# Tuning a minibinder against a DtxR-family repressor

The starting design is a minibinder of 92 residues that rests its third and fourth helices against the target, an iron (metal) dependent repressor of the DtxR family from Halobacteria. All structures and binding outcomes here are computed from models of the complex, not measured.

Target sequence, possibly one domain of the protein: MSGSPQYLLALYITEHRESPPVPPGAVAERFGRTPATVIEAFHRFDDDGLVTYEPYEGAALTERGRDVAEDLHETYVTLSWFFRSVLELDDYEREAMEMAGVVSAETADRLAATLPFDGESVAGVRESVTPSDDATGPRERRESVSTDQNGGE

Starting binder sequence: SLKKKLEEIEKLAEKNGKKNPDEIIKLIKEFLAEADIEMKNDDGVSDDSVKLVKFAKIILKKLEKDAENMSDELFEIIIKFFIFVMKRIVSQ

On binder helix 3, K51, L52, F55 and I58 lie against a largely hydrophobic surface formed by target F83, L89, M99, V102 and V103. Binder K54 forms salt bridges with target E95 and E98, while binder K62 touches target L87 and hydrogen-bonds to the backbone of V86.

On binder helix 4, I77 meets target T114, F81 meets target V103 and L111, and F84 meets target T107. Binder R88 hydrogen-bonds to the backbone of target V102.

Each variant is built on the working design, the best so far, and compared with it. Edits always name binder residues.

## 1. I58V/F84H

Binder I58 rests on target L89, and binder F84 on target T107. Is I58V/F84H a good idea or a bad idea for binding?

Prediction: A bad idea, as modelled binding drops. The complex has no confident pose, so there are no new contacts to read. Trimming one hydrophobic side chain and making another more polar may weaken both helices' hold, but the effects cannot be separated. The starting design stays.

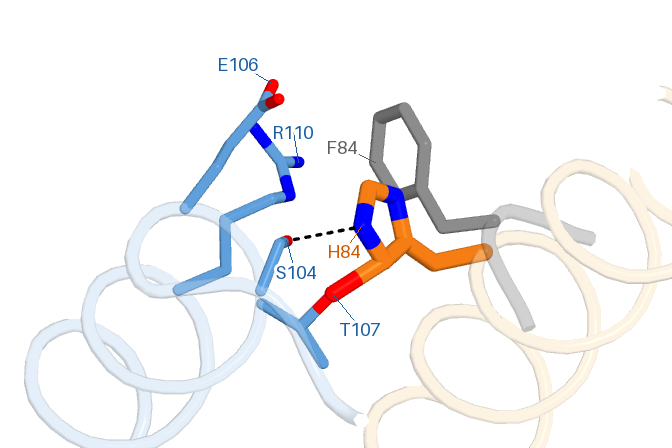
F84H near target S104, E106, T107 and R110, with the old side chain gray, the new one orange and target residues blue. These views use one predicted model apiece and draw its polar contacts as dashes; the description keeps to bonds found in a majority of the models.

## 2. I58D/E73R

Binder I58 touches target L89, while E73 on helix 4 has no steady partner on the target. How does I58D/E73R compare with the working design?

Prediction: It probably underperforms and is dropped. Again the binder cannot be placed with confidence. Aspartate may be unwelcome beside the hydrophobic L89 and acidic E95 of the target, though E73R could also contribute.

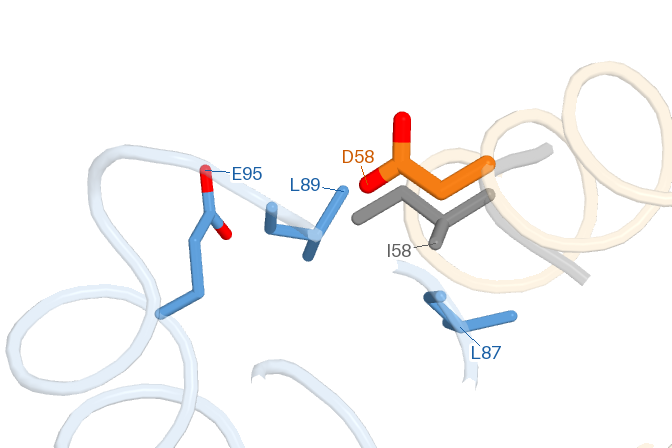
I58D with target L87, L89 and E95.

## 3. N69R

Binder N69, on helix 3, makes no steady contact with the target. What happens to binding with N69R?

Prediction: It likely goes up, and N69R joins the working design. The arginine finds no steady partner either, although binder D48 now touches target V102. Any benefit seems indirect, and the contacts do not explain it.

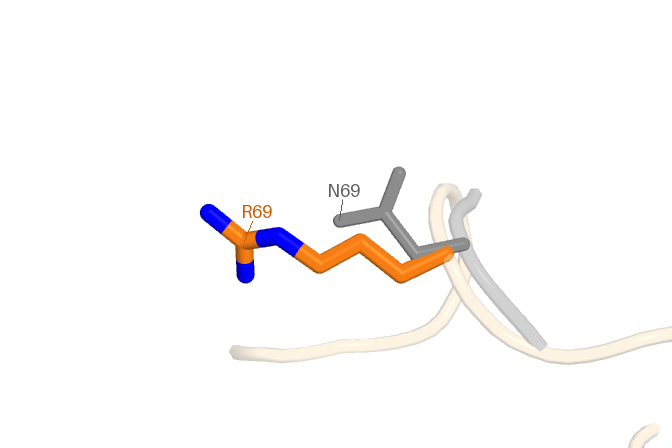
N69R, with the old binder laid onto the new pose and no target residue close enough to draw.

## 4. F84D

Binder F84 lays its aromatic ring against target T107. Is the small, acidic replacement in F84D a good idea?

Prediction: A very good one, with a large rise in predicted affinity. D84 forms a salt bridge with target R110. This polar part of the target apparently gains more from a well-placed negative charge than from a hydrophobic ring. F84D is carried forward alongside N69R.

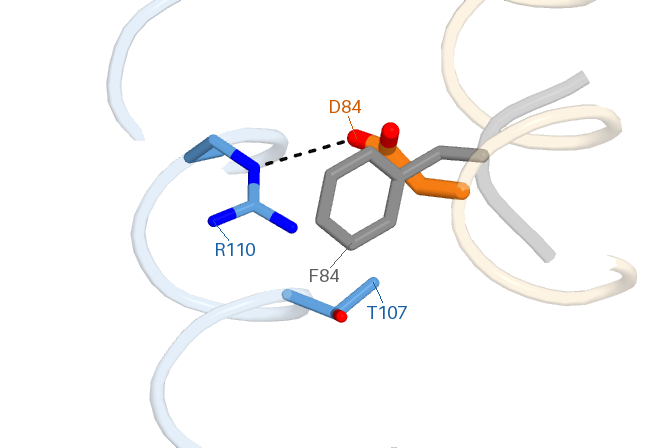
F84D with target T107 and R110.

## 5. F81M

In the working design, binder F81 nestles among target L79, F82, V103, T107 and L111. How does F81M measure up?

Prediction: It probably falls far short. Methionine reaches only target F82 and V103, and the pose shifts. A broad, rigid ring seems to fill this hollow in a way that a slender, flexible chain cannot, even though both are hydrophobic. F81 stays.

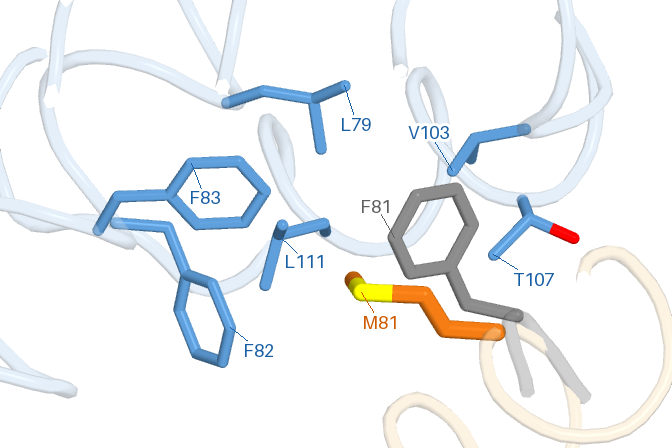
F81M with target L79, F82, F83, V103, T107 and L111, the old binder laid onto the new pose.

## 6. R88W

Binder R88 hydrogen-bonds to the backbone of target V102. What does R88W do to binding?

Prediction: Binding likely goes down sharply, so R88 stays. Tryptophan leans on target V103 but does not make the hydrogen bond. Binder K62 also loses its bond to target V86, and binder I78 and F81 lose target F82 and L79, respectively. The bulky ring may unsettle the wider interface from a spot better suited to a flexible hydrogen-bond donor.

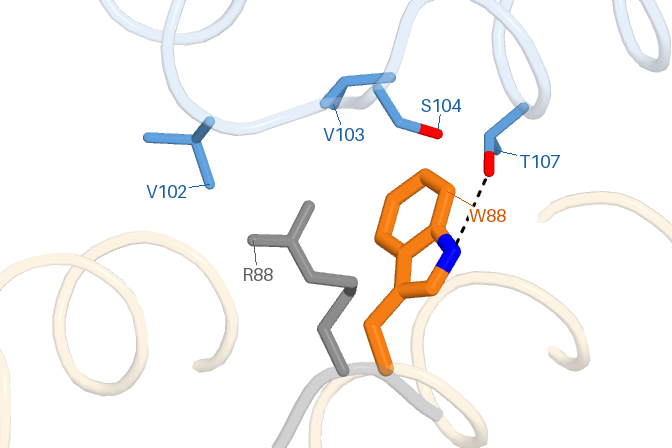
R88W with target V102, V103, S104 and T107.

## 7. I78M

Binder I78, on helix 4, sits against target F82 and V86. Is I78M a good or a bad idea?

Prediction: A very bad one, as computed binding drops steeply. M78 keeps only target F82, and binder K51 loses target V102. New contacts from binder D84 to target T107 and binder R88 to target V102 do not compensate. The longer, unbranched chain may fit poorly here, though the contacts hardly explain so large a loss. I78 stays.

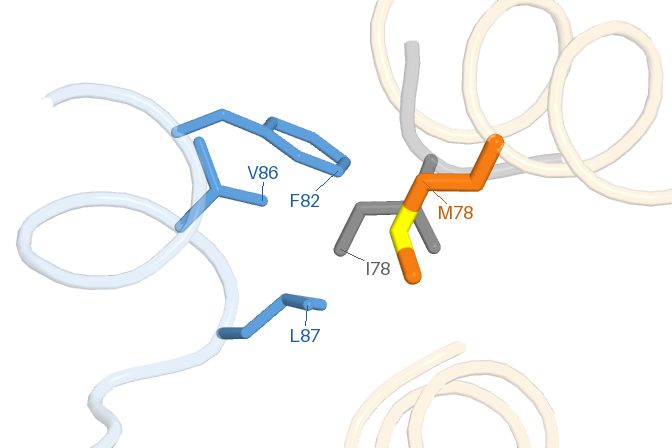
I78M with target F82, V86 and L87.

## 8. K51R

Binder K51 lies against target V102. How does K51R, which keeps the positive charge, compare with the working design?

Prediction: It probably does far worse and is set aside. R51 leaves V102 for a salt bridge with target E98. The pose shifts, giving binder L52, F55 and F81 new partners but parting F81 from target L111. Lysine's contact with V102 may help seat the binder, and a new salt bridge need not repay a change of seating.

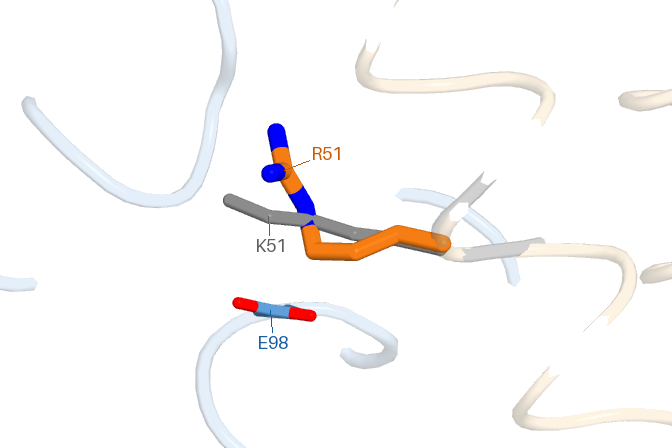
K51R with target E98, the old binder laid onto the new pose.

## 9. K62S/I77V

Binder K62 hydrogen-bonds to the backbone of target V86, touches L87 and forms a salt bridge with E88. Binder I77 rests on target T114. What happens to binding with K62S/I77V?

Prediction: It likely plunges, and neither edit is kept. No confident pose emerges. Serine lacks lysine's reach and charge, which makes it a plausible cause, but this variant cannot separate it from I77V.

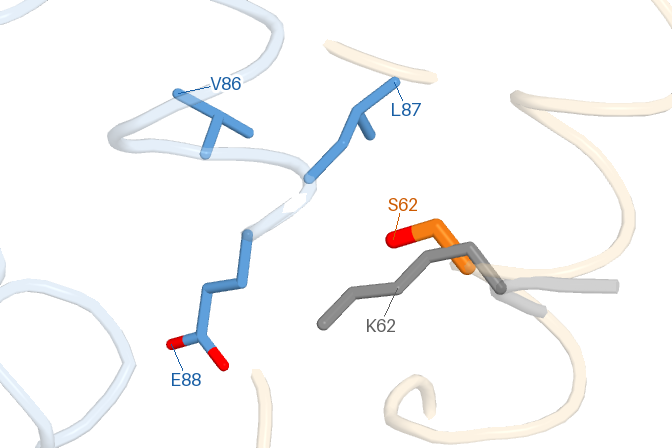
K62S with target V86, L87 and E88.

## 10. D84E

Binder D84 pairs with target R110. Is it a good idea to lengthen this acid by one carbon with D84E?

Prediction: No, predicted affinity falls a long way. E84 loses the salt bridge and only grazes target T107, while binder R88 gains a contact with target V102. Charge alone is evidently not enough, and aspartate's shorter reach probably puts the carboxylate where R110 can meet it. D84 stays.

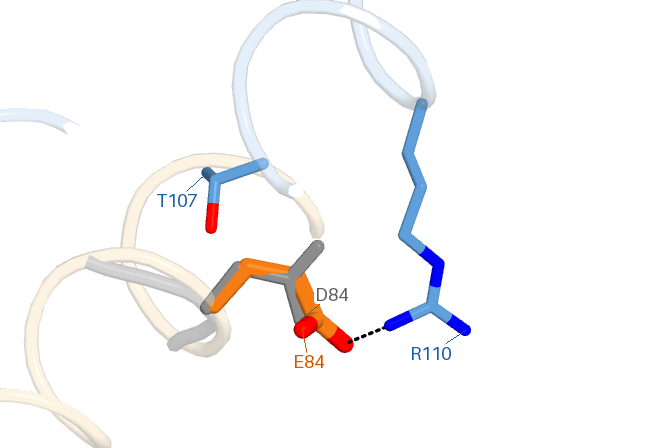
D84E with target T107 and R110.

## 11. K62M

Binder K62 engages target V86, L87 and E88 through both its carbon chain and its charged tip. How does K62M fare against the working design?

Prediction: It probably underperforms badly, and the model offers no reliable pose. Methionine has similar length but can neither donate the hydrogen bond nor form the salt bridge, which suggests that the charged tip matters. K62S could likewise have been enough to cause the loss in variant 9. K62 stays.

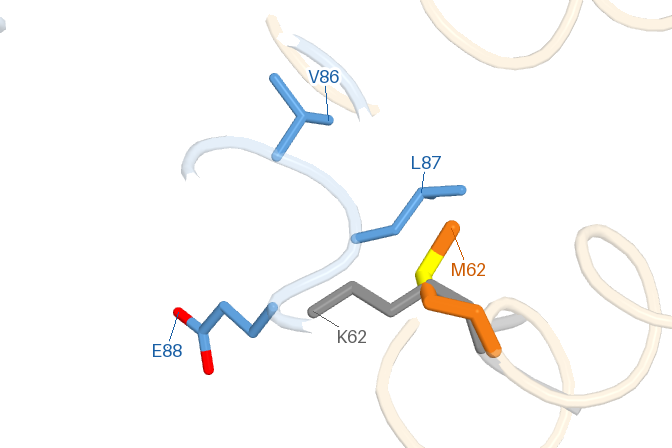
K62M with target V86, L87 and E88.

## 12. F55L/I58K

Binder F55 now contacts target F83 and M99, and binder I58 contacts target L89. What happens to binding with F55L/I58K?

Prediction: It likely goes up. L55 keeps both partners, while K58 retains target L89 and adds a salt bridge with target E95. Binder K51 gains target M99, and binder K65 pairs with target E88.

Lysine plausibly suits position 58 because its carbon chain covers the leucine while its tip reaches the acid, a combination that valine and aspartate cannot offer. Still, neither edit is tested alone, so they share the credit. Both join N69R and F84D in the working design.

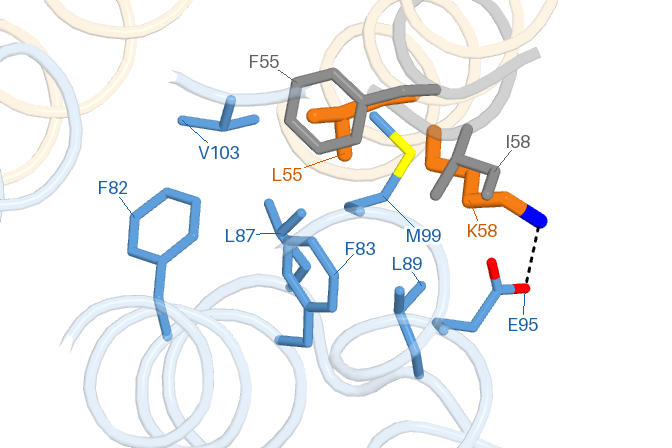
F55L/I58K with nearby target residues, including F83, L89, E95 and M99.

## 13. K51H/L52V

Binder K51 now touches target E98, M99 and V102, and binder L52 also touches V102. Is K51H/L52V a good idea or a bad one?

Prediction: A bad one, with a large drop in modelled binding. H51 keeps E98 and M99, and V52 moves to M99, so both leave target V102. Binder F81 and R88 gain contacts, but binder K65 loses its salt bridge. As with K51R, a weaker hold on V102 from helix 3 may be responsible, though either edit could contribute. Neither is kept.

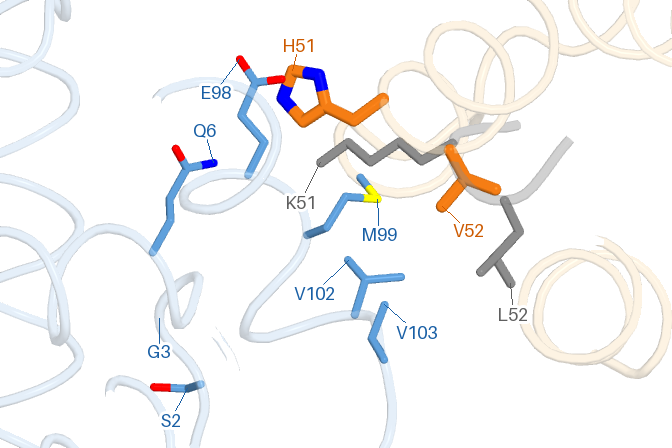
K51H/L52V with nearby target residues, including E98, M99, V102 and V103.

## 14. I28S

Binder I28 sits on helix 2, with no steady target contact. How does I28S compare with the working design?

Prediction: It probably matches it, and the working design is unchanged. S28 has no steady target contact either. Binder K62 and K65 lose their salt bridges to target E88, and binder I77 loses target L115, so these contacts seem to come and go at little cost.

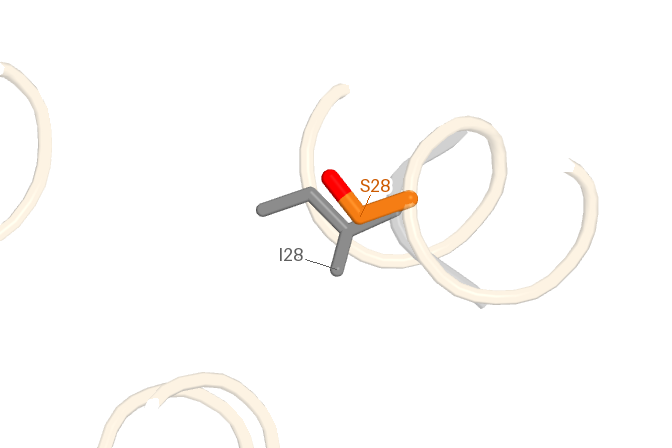
I28S, with the old binder laid onto the new pose and no target residue near enough to show.

## 15. L74Y

Binder L74, on helix 4, rests against target V86. What does L74Y do to binding?

Prediction: Binding likely stays put, and L74 remains. Tyrosine keeps V86 and reaches target P116, while binder I77, I78 and F81 gain hydrophobic contacts. However, binder K62 loses its backbone hydrogen bond and binder K65 its salt bridge. There seems to be room for a ring here, with gains and losses roughly cancelling.

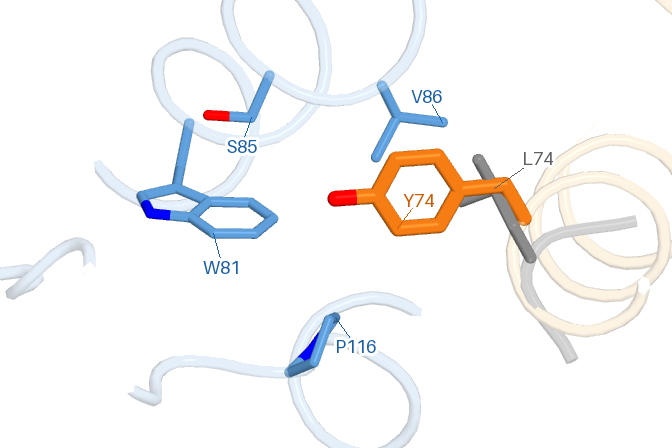
L74Y with target W81, S85, V86 and P116.

## 16. I78V

Binder I78 touches target F82 and V86. Is shortening it with I78V a good idea or a bad idea?

Prediction: Neither, really, as predicted binding holds steady. V78 keeps only F82, and the contacts from binder K65 to target E88 and binder I77 to target L115 lapse. Methionine also lost V86 but fared far worse, so that contact is unlikely to decide the outcome. A compact, branched shape may matter more. I78 remains.

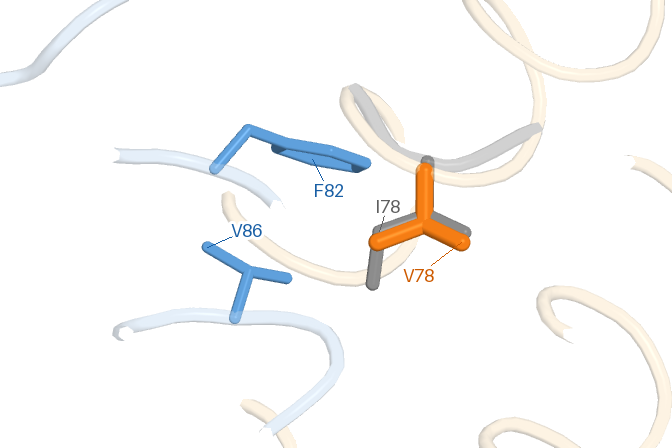
I78V with target F82 and V86.

## 17. V85E

Binder V85, on helix 4, only brushes target T107. How does V85E measure up against the working design?

Prediction: It probably comes out level and is not adopted. E85 lies against target V103 and T107 and hydrogen-bonds to S104 and T107. Binder F81 and R88 also gain contacts, but binder K80 comes near the like-charged target R110, and binder K65 loses its salt bridge. These drawbacks, plus the cost of taking glutamate partly out of water, may offset the new bonds.

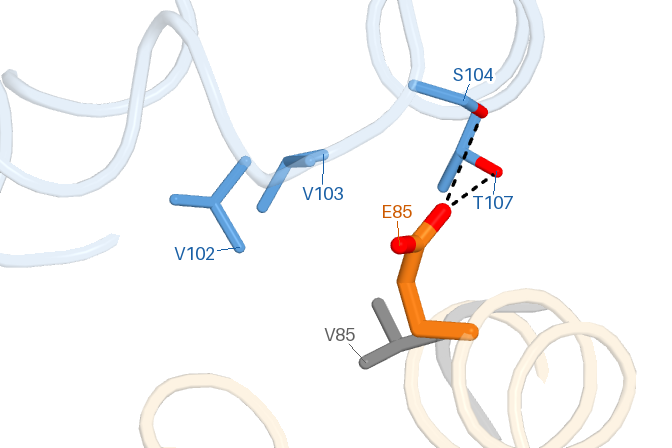
V85E with target V102, V103, S104 and T107.

## 18. I77T/R88Q

Binder I77 touches target T114 and L115, and binder R88 hydrogen-bonds to the backbone of target V102. What happens to binding with I77T/R88Q?

Prediction: It likely stays about the same, and neither edit is carried forward. T77 loses L115 but keeps T114 and hydrogen-bonds to its backbone. Q88 preserves the bond to V102 and adds others to target S104 and T107, while binder K51 pairs with target E98. Set beside R88W, this suggests that position 88 needs hydrogen bonding more than charge, although the two edits could mask each other's effects.

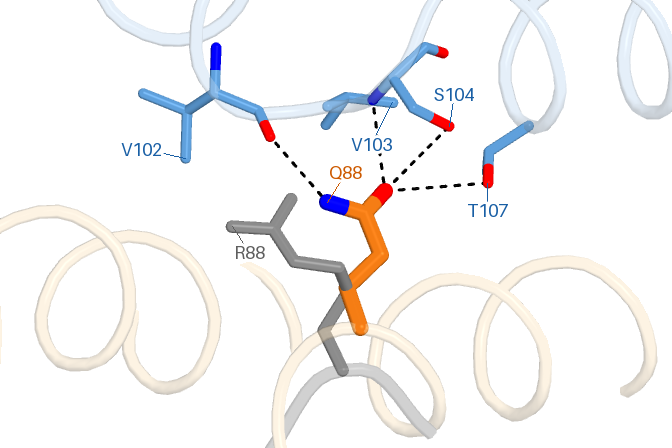
R88Q with target V102, V103, S104 and T107.

## The final design

The best design overall is variant 12, which carries F55L/I58K/N69R/F84D. It is predicted to bind far better than the starting design, and its interface is modelled with confidence.

Final binder sequence: SLKKKLEEIEKLAEKNGKKNPDEIIKLIKEFLAEADIEMKNDDGVSDDSVKLVKLAKKILKKLEKDAERMSDELFEIIIKFFIDVMKRIVSQ

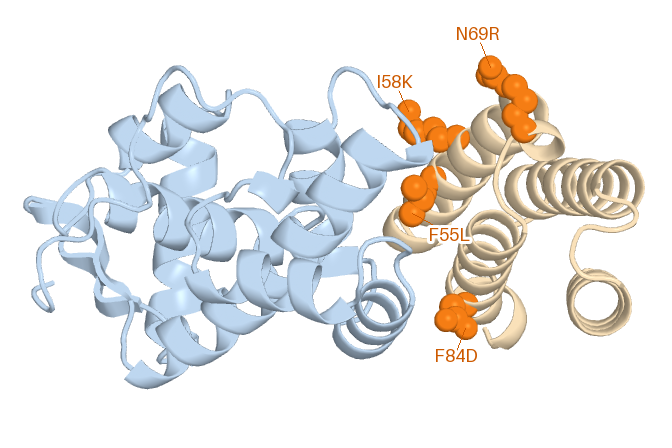
The whole final complex, with the target pale blue, the binder pale orange and side chains that differ from the start as orange spheres.

## What this target wants

The predictions favor a hydrophobic center with well-fitted shapes. Binder position 81 does best with phenylalanine, set among target L79, F82, T107 and L111. Position 78 takes isoleucine or valine against target F82, position 55 accommodates leucine against target F83 and M99, and position 74 accepts leucine or tyrosine. On helix 3, binder K51 and L52 are best left covering target V102.

Around that center, the predictions favor polar groups with the right reach. Binder position 84 wants aspartate for target R110, and position 62 wants lysine for the target loop around L87 and E88. Lysine at 58, tested together with leucine at 55, spans target L89 and E95. Position 88 suits a flexible donor to the backbone of target V102. Arginine at 69 is also favored, for no clear structural reason.

The modelled results argue against methionine at binder positions 62, 78 or 81, tryptophan at 88, and probably an acid at 58. They also warn against swaps that merely preserve charge, such as K51R and D84E. Extra contacts alone do not ensure better predicted binding, especially when they disturb how the two helices sit.